The target is a bacterial peptidoglycan-associated protein, and the binder is a 67-residue minibinder.

Target sequence: MTTTSEKDRLAREQALIDESARQEKFRREEEGRLAGVSERTGADTRISQRAFMSEDVYFSYDSAALSSNAQDALRRKAEWMQNHPNVSVIIEGHCDERGTNAYNMALGDRRAESAKAFLVNLGIPRSRMTTISYGEESPAVPSHNESAWARNRRAHFVTE

Starting binder: RRLTPRERRVLERFREAYEAIRAEYIAQGLEPPAPLPDPDDPDTWTPQQRIQFRYAIKRAAEEDRRR

This is the structural model for those sequences.
Amino acid sequence: MTTTSEKDRLAREQALIDESARQEKFRREEEGRLAGVSERTGADTRISQRAFMSEDVYFSYDSAALSSNAQDALRRKAEWMQNHPNVSVIIEGHCDERGTNAYNMALGDRRAESAKAFLVNLGIPRSRMTTISYGEESPAVPSHNESAWARNRRAHFVTE
Amino acid sequence: RRLTPRERRVLERFREAYEAIRAEYIAQGLEPPAPLPDPDDPDTWTPQQRIQFRYAIKRAAEEDRRR
């Protein structure tokens, strides 16, 4: 029981580390630019917000259910939001291109709502989170293959 | 209150998408999102619905700037 969950968690963690490398480059460039600003007030918050928005929550094909990896990502989202109580977010729901536009608009909405519900259960006030669906209309990767589709099935967080 | 012509176009698209989502929830036997009280007047909407619309306007403006 614990062994299988640990392997899933470790595999997810490695994938998140790989995605984080790209975002770390962006953070380093921004930190260099902002080095002369108060590091504990403005610069740290803006850098932290960009890192927060860069971590998407992923879904399996035709599903709005939250995997253990998705739940781990959402626990990180909740922790960040608890440490930044004045920030509200938009949760964008996204799908790969398979299926009708109408079907995928609803599926995107369900994905965003699933993420919101999980965060509410962790103590984040509903008023800090607003959902919207893009369906298949705003792919992260516009290619037509399994790798692209996996990247497109996501909930994306935007700070207000 | 008064919307620009661009914002009115966004309102029309937003309403169509919002109602399509509701229709699909209903077709699947799921509890749909709350209806828009007056589809032509965002001042009648819930705070969440107004935030959704404001975000749609923001994204449309970003799209226009990329062109």

The site spans a target helix and the strands beside it. Binder helix 1 lays I21, E24 and Y25 against the helix, from target A102 to R110. Binder helix 2 brings Q48, I51, Q52, Y55 and R59 to the strand surface around target E92, T130 and I132.

All structures and effects on binding here are computed estimates, not measurements. Each candidate is made from, and compared with, the best design so far, called the baseline.

## Candidate 1

Problem: Does L30I reduce the binder's predicted hold on the target?

Solution: No, the modelled hold is about the same. Leucine and isoleucine both rest against target R110 from this binder loop, so the branching seems unimportant. The baseline stays.

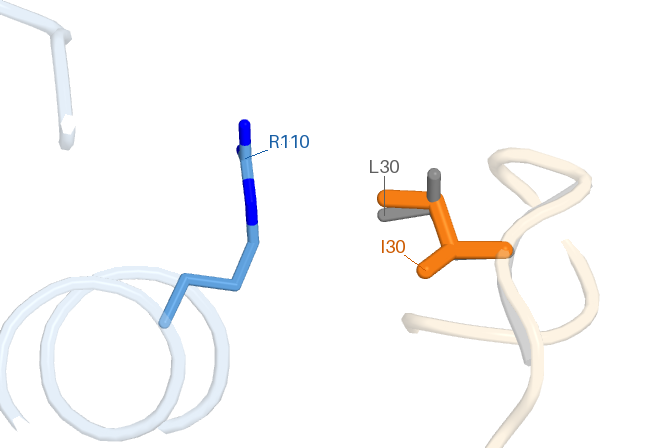
L30I beside target R110, with the old side chain gray, the new one orange and target residues blue. In every panel, a dashed line is a polar contact in that particular model; the description keeps to bonds found in a majority of the models.

## Candidate 2

Problem: Do E24A, Y25F, L30E and R59Y improve predicted affinity?

Solution: No, predicted affinity drops sharply, and no reliable bound arrangement emerges. Phenylalanine lacks the hydroxyl for Y25's hydrogen bond to target D109, and tyrosine cannot replace R59's salt bridge to target E92. Either could matter, as could the other mutations. None is kept.

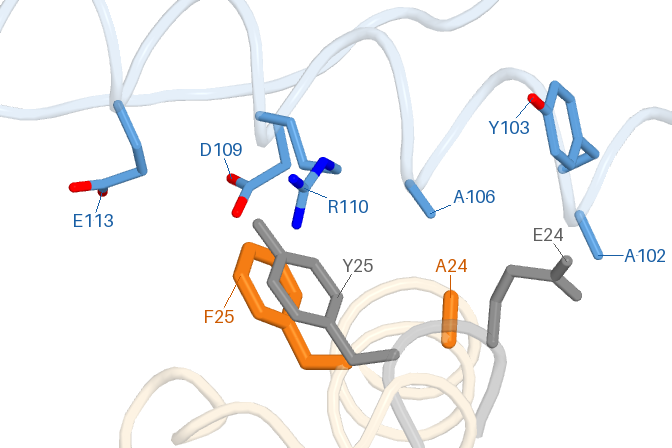
Y25F and E24A near target A102, Y103, A106, D109 and R110.

## Candidate 3

Problem: Is complex formation predicted to be favoured or disfavoured by I51T?

Solution: Favoured, in the model. Threonine keeps the helix 2 contact with target T130, and a smaller, polar side chain may suit that polar neighbour. Binder Q48 also gains a hydrogen bond to the backbone of target M129, while binder R59 trades its hydrogen bond to target Y134 for one to S138. I51T enters the baseline.

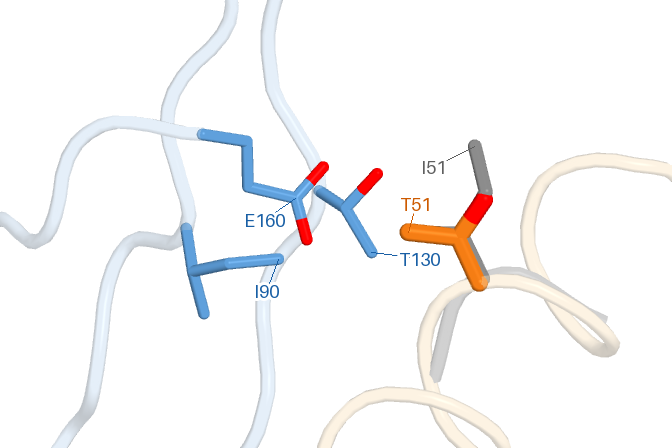
I51T with target I90, T130 and E160.

## Candidate 4

Problem: Does R13K weaken the predicted hold?

Solution: No, the computed hold hardly changes. Arginine here in helix 1 has no lasting target contact, and lysine, also positive, only grazes target E137. The baseline stays.

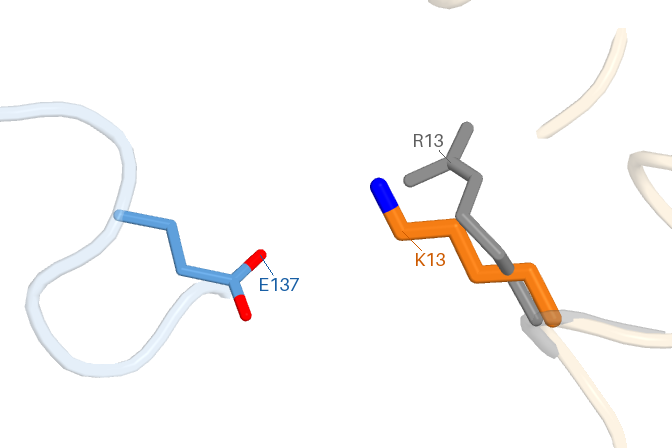
R13K near target E137.

## Candidate 5

Problem: Is affinity expected to improve with E24R, Y25P, Y55E and R59D?

Solution: No, expected affinity falls steeply, with no dependable placement of the binder. Y55 and R59 both bond to target E92, so acids in their places probably repel it. Proline may also distort helix 1. The causes cannot be separated, and the set is dropped.

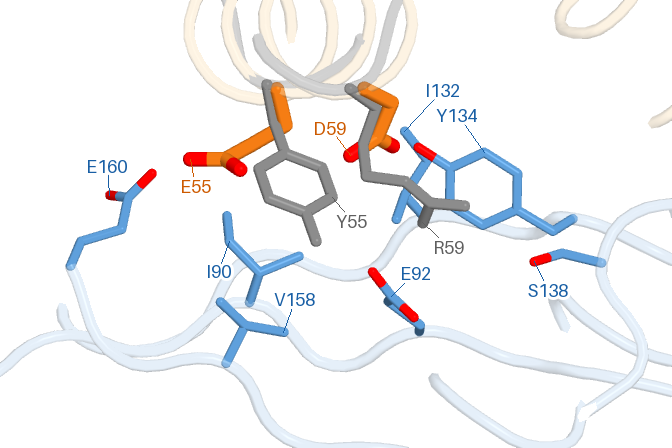
Y55E and R59D laid onto the earlier design's pose, near target I90, E92, I132 and Y134.

## Candidate 6

Problem: Do E24M, T51H, Q52Y and R59K favour or disfavour the modelled complex?

Solution: They strongly disfavour it, and the prediction settles on no clear pose. Q52 hydrogen-bonds to the backbone of target T131, and T51 sits against target T130, so rings at both positions may crowd the strand. Lysine keeps R59's charge but offers fewer hydrogen-bonding options. None is kept.

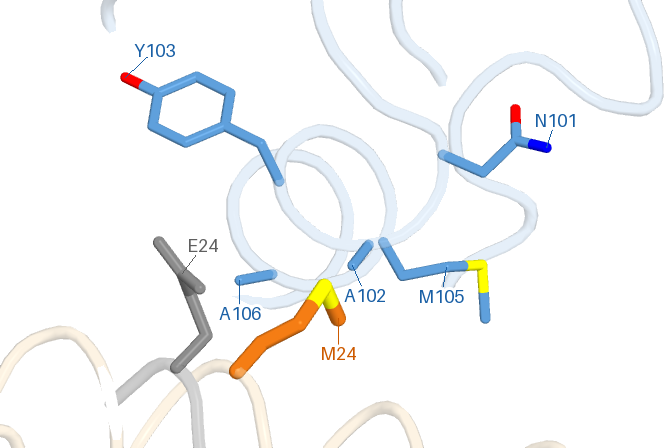
E24M near target A102, Y103, M105 and A106.

## Candidate 7

Problem: Do Y25W, P33N, Q52L and Y55L loosen the predicted hold?

Solution: Yes, the modelled hold is far weaker, and the binder's position is uncertain. Leucine side chains cannot make the hydrogen bonds from Q52 and Y55 to target T131 and E92. Tryptophan removes the hydroxyl facing target D109, while P33 only brushes that residue. These losses plausibly add up. The baseline stays.

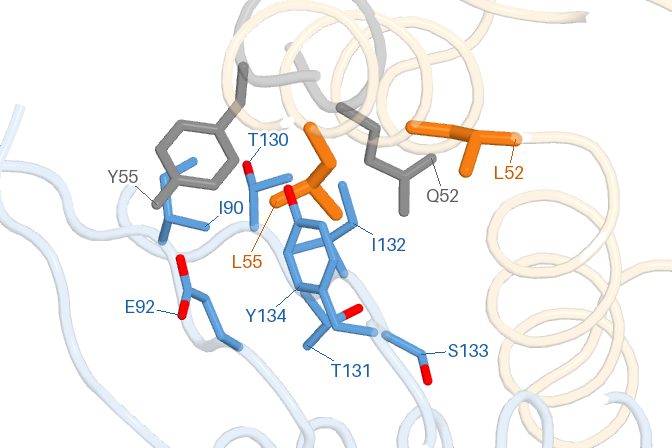
Y55L and Q52L laid onto the earlier design's pose, near target I90, E92, T131 and I132.

## Candidate 8

Problem: Do R13K, T46P, Q48E and A56V raise predicted affinity?

Solution: Yes, predicted affinity improves. In helix 2, E48 exchanges glutamine's hydrogen bonds to target M129 and T130 for a salt bridge with target K116, despite the like charge of target E113 nearby. Where A56 only skims target Y134, the larger V56 packs against hydrophobic target I132, as binder Q52 now does too.

Positions 13 and 46 make no lasting contact. The new salt bridge and packing are likely contributors, but neither is tested alone. All four mutations enter the baseline.

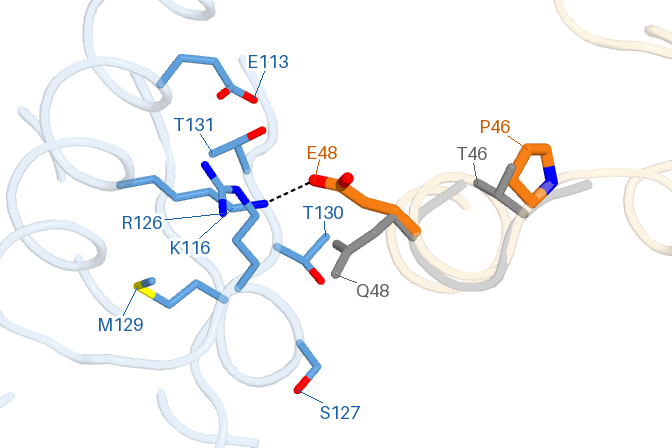
Q48E and T46P with target E113, K116, M129 and T130.

## Candidate 9

Problem: Is the complex predicted to gain or lose from I21Y, E24V, L30W and Q52V?

Solution: It loses heavily in the model, which finds no convincing pose. I21 lies against target M105, A106 and D109, where tyrosine may be too large. Valine at 52 cannot supply glutamine's hydrogen bond to target T131. No single cause is established, and the baseline stays.

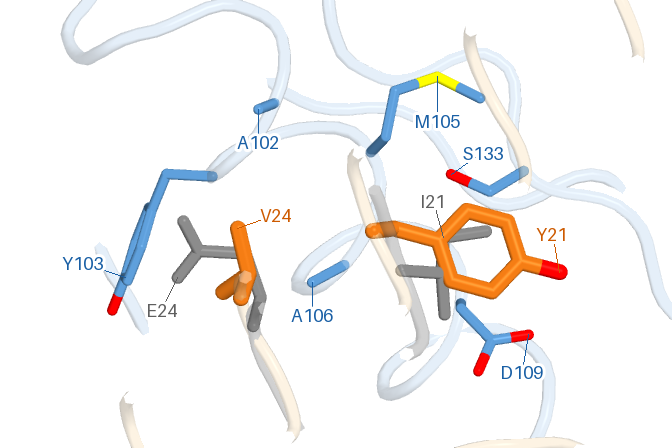
I21Y and E24V near target A102, Y103, M105, A106 and D109.

## Candidate 10

Problem: Do E24D, E48Y, V56P and R59Y reduce the predicted hold?

Solution: Yes, the computed hold is greatly reduced, without a trustworthy pose. The tyrosines remove the charges that pair with target K116 and E92, and proline may kink helix 2 where it meets target I132. Any of these could contribute. The set is dropped.

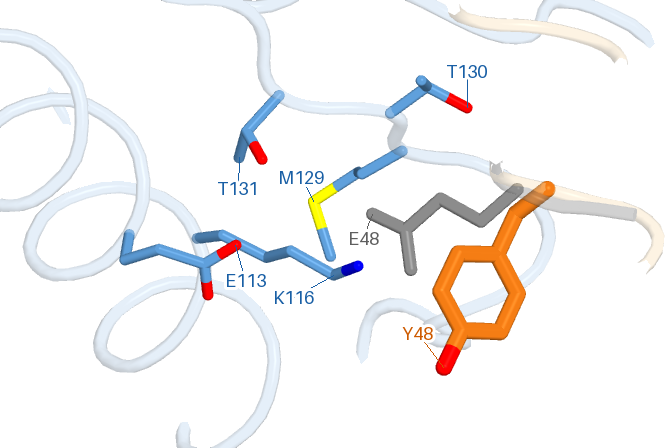
E48Y laid onto the earlier design's pose, near target E113, K116 and T130.

## Candidate 11

Problem: Does F53L improve predicted affinity?

Solution: No, predicted affinity drops sharply, and the binder has no reliable placement. F53, in helix 2, makes no lasting target contact, so the interface does not explain this. Its ring may support the binder's own fold. F53 stays.

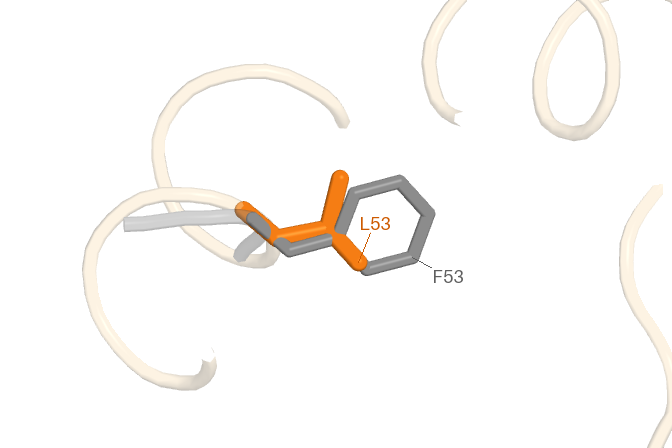
F53L laid onto the earlier design's pose, with no target residue close enough to draw.

## Candidate 12

Problem: Is modelled complex formation favoured or disfavoured by E24T, L30G, E48L and Y55I?

Solution: Strongly disfavoured, though the model still yields a pose. Of E24's contacts with target A102, Y103 and A106, threonine keeps only the last. Glycine gives up a light touch on target R110, and L48 loses the salt bridge to target K116. I55 still meets target I90 and I132 and adds T130, but loses V158 and the hydrogen bond to E92.

Binder Y25 and T51 also lose packing. A new hydrogen bond from binder Q28 to target R110 apparently cannot compensate. The baseline stays.

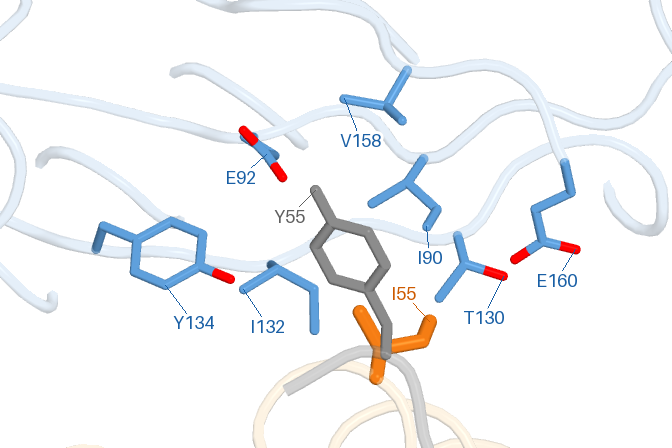
Y55I with target I90, E92, T130, I132 and V158.

## Candidate 13

Problem: Do I21W, Y25W, Q28E and V56H weaken the predicted hold?

Solution: Yes, the modelled hold is much weaker, with no clear bound arrangement. Two tryptophans may overfill the space over target A106 and D109, and histidine puts a polar ring where valine meets target I132. Q28 has only glancing contacts to lose. None is kept.

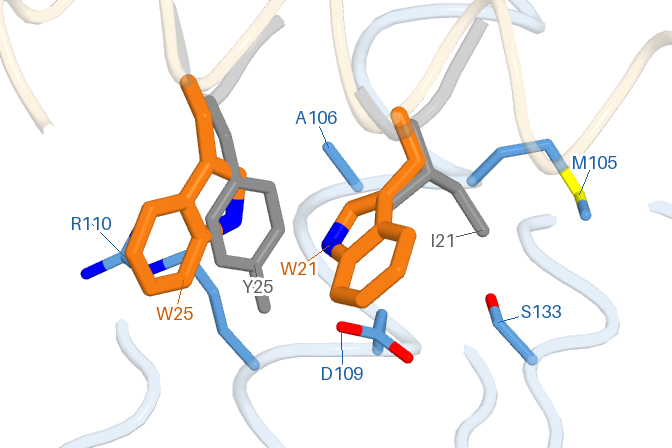
I21W and Y25W laid onto the earlier design's pose, near target M105, A106, D109 and R110.

## Candidate 14

Problem: Is affinity expected to improve with R9E, R15M, A17N and T44S?

Solution: Yes, expected affinity improves. In helix 1, A17 scarcely reaches target M105, whereas the longer asparagine packs against it. The other three positions have no lasting target contact before or after, but could act through the binder's charge or stability. The credit cannot be divided, and all four enter the baseline.

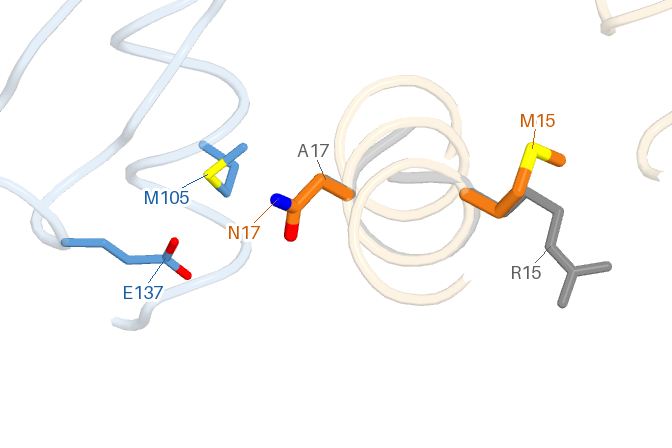
A17N and R15M with target M105 and E137.

## Candidate 15

Problem: Does Y55H favour or disfavour the predicted complex?

Solution: Neither; modelled formation is about the same. Histidine keeps the hydrogen bond to target E92 and the packing against I90 and V158, while trading I132 for Y134. This suggests that either ring serves because both can donate a hydrogen bond. Y55 stays.

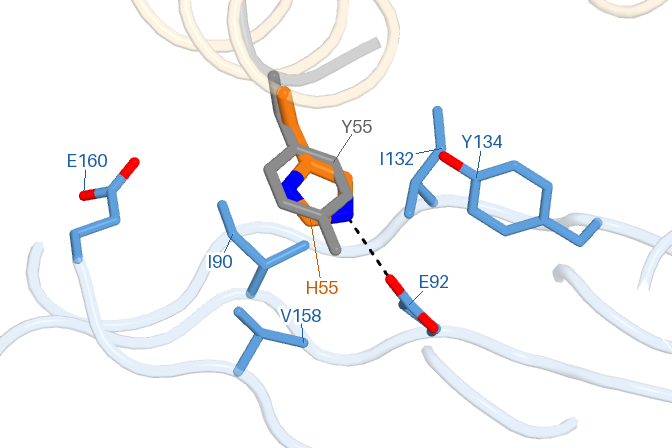
Y55H with target I90, E92, I132, Y134 and V158.

## Candidate 16

Problem: Does Q28D reduce the predicted hold?

Solution: No, the computed hold is essentially unchanged. Q28, in helix 1, grazes target Y103 and R110. Aspartate only brushes R110 and forms no salt bridge, perhaps because it is too short. The baseline stays.

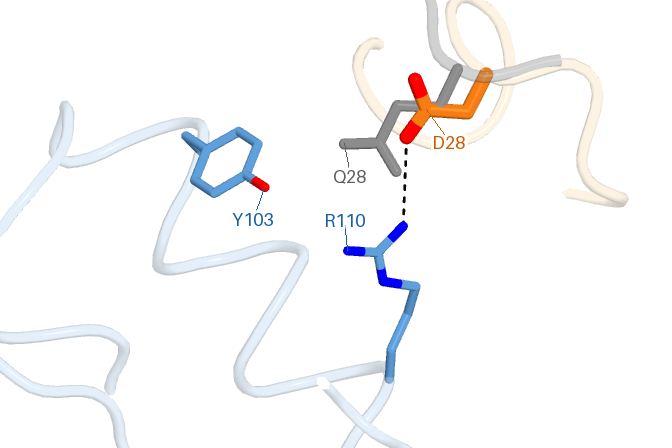
Q28D near target Y103 and R110.

## What the target wants

The best design is candidate 14, which carries R9E, R13K, R15M, A17N, T44S, T46P, Q48E, I51T and A56V. Its interface is confidently modelled, and it is predicted to bind far better than the start.

Final binder: RRLTPREREVLEKFMENYEAIRAEYIAQGLEPPAPLPDPDDPDSWPPEQRTQFRYVIKRAAEEDRRR

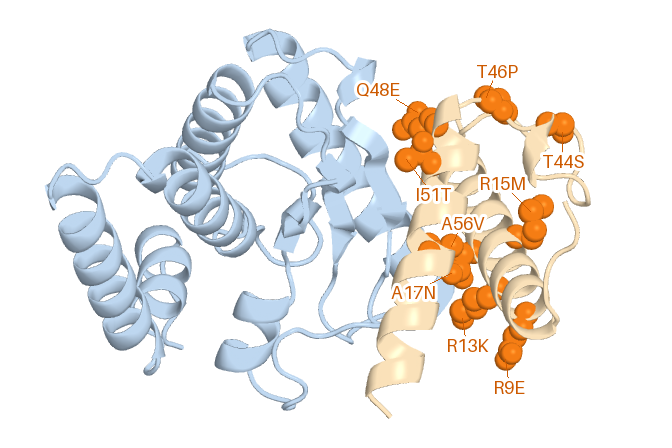
The final complex, with the target pale blue, the binder pale orange and side chains that differ from the start as orange spheres.

Against the target helix, the predictions favour binder N17 and I21 packing on M105, a long side chain like binder E24 spanning A102, Y103 and A106, and binder Y25 hydrogen-bonding to D109.

On the strands, they favour small, polar T51 at target T130, Q52 bonding to the backbone of target T131, and hydrophobic V56 on target I132. Position 55 suits tyrosine or histidine, covering target I90 and V158 while bonding to E92. Complementary charges complete the interface: binder E48, R59, K13 and K58 pair with target K116, E92, E137 and E160, respectively.

Binder positions 13, 28 and 30 tolerate the modest swaps tried singly. The predictions argue against replacing F53 with leucine, although it makes no lasting target contact. More tentatively, since these mutations come only in groups, they argue against acids facing target E92, prolines within the contacting helices, bulkier rings at binder positions 21, 25, 51 and 52, and removing the hydrogen bonds and salt bridges above.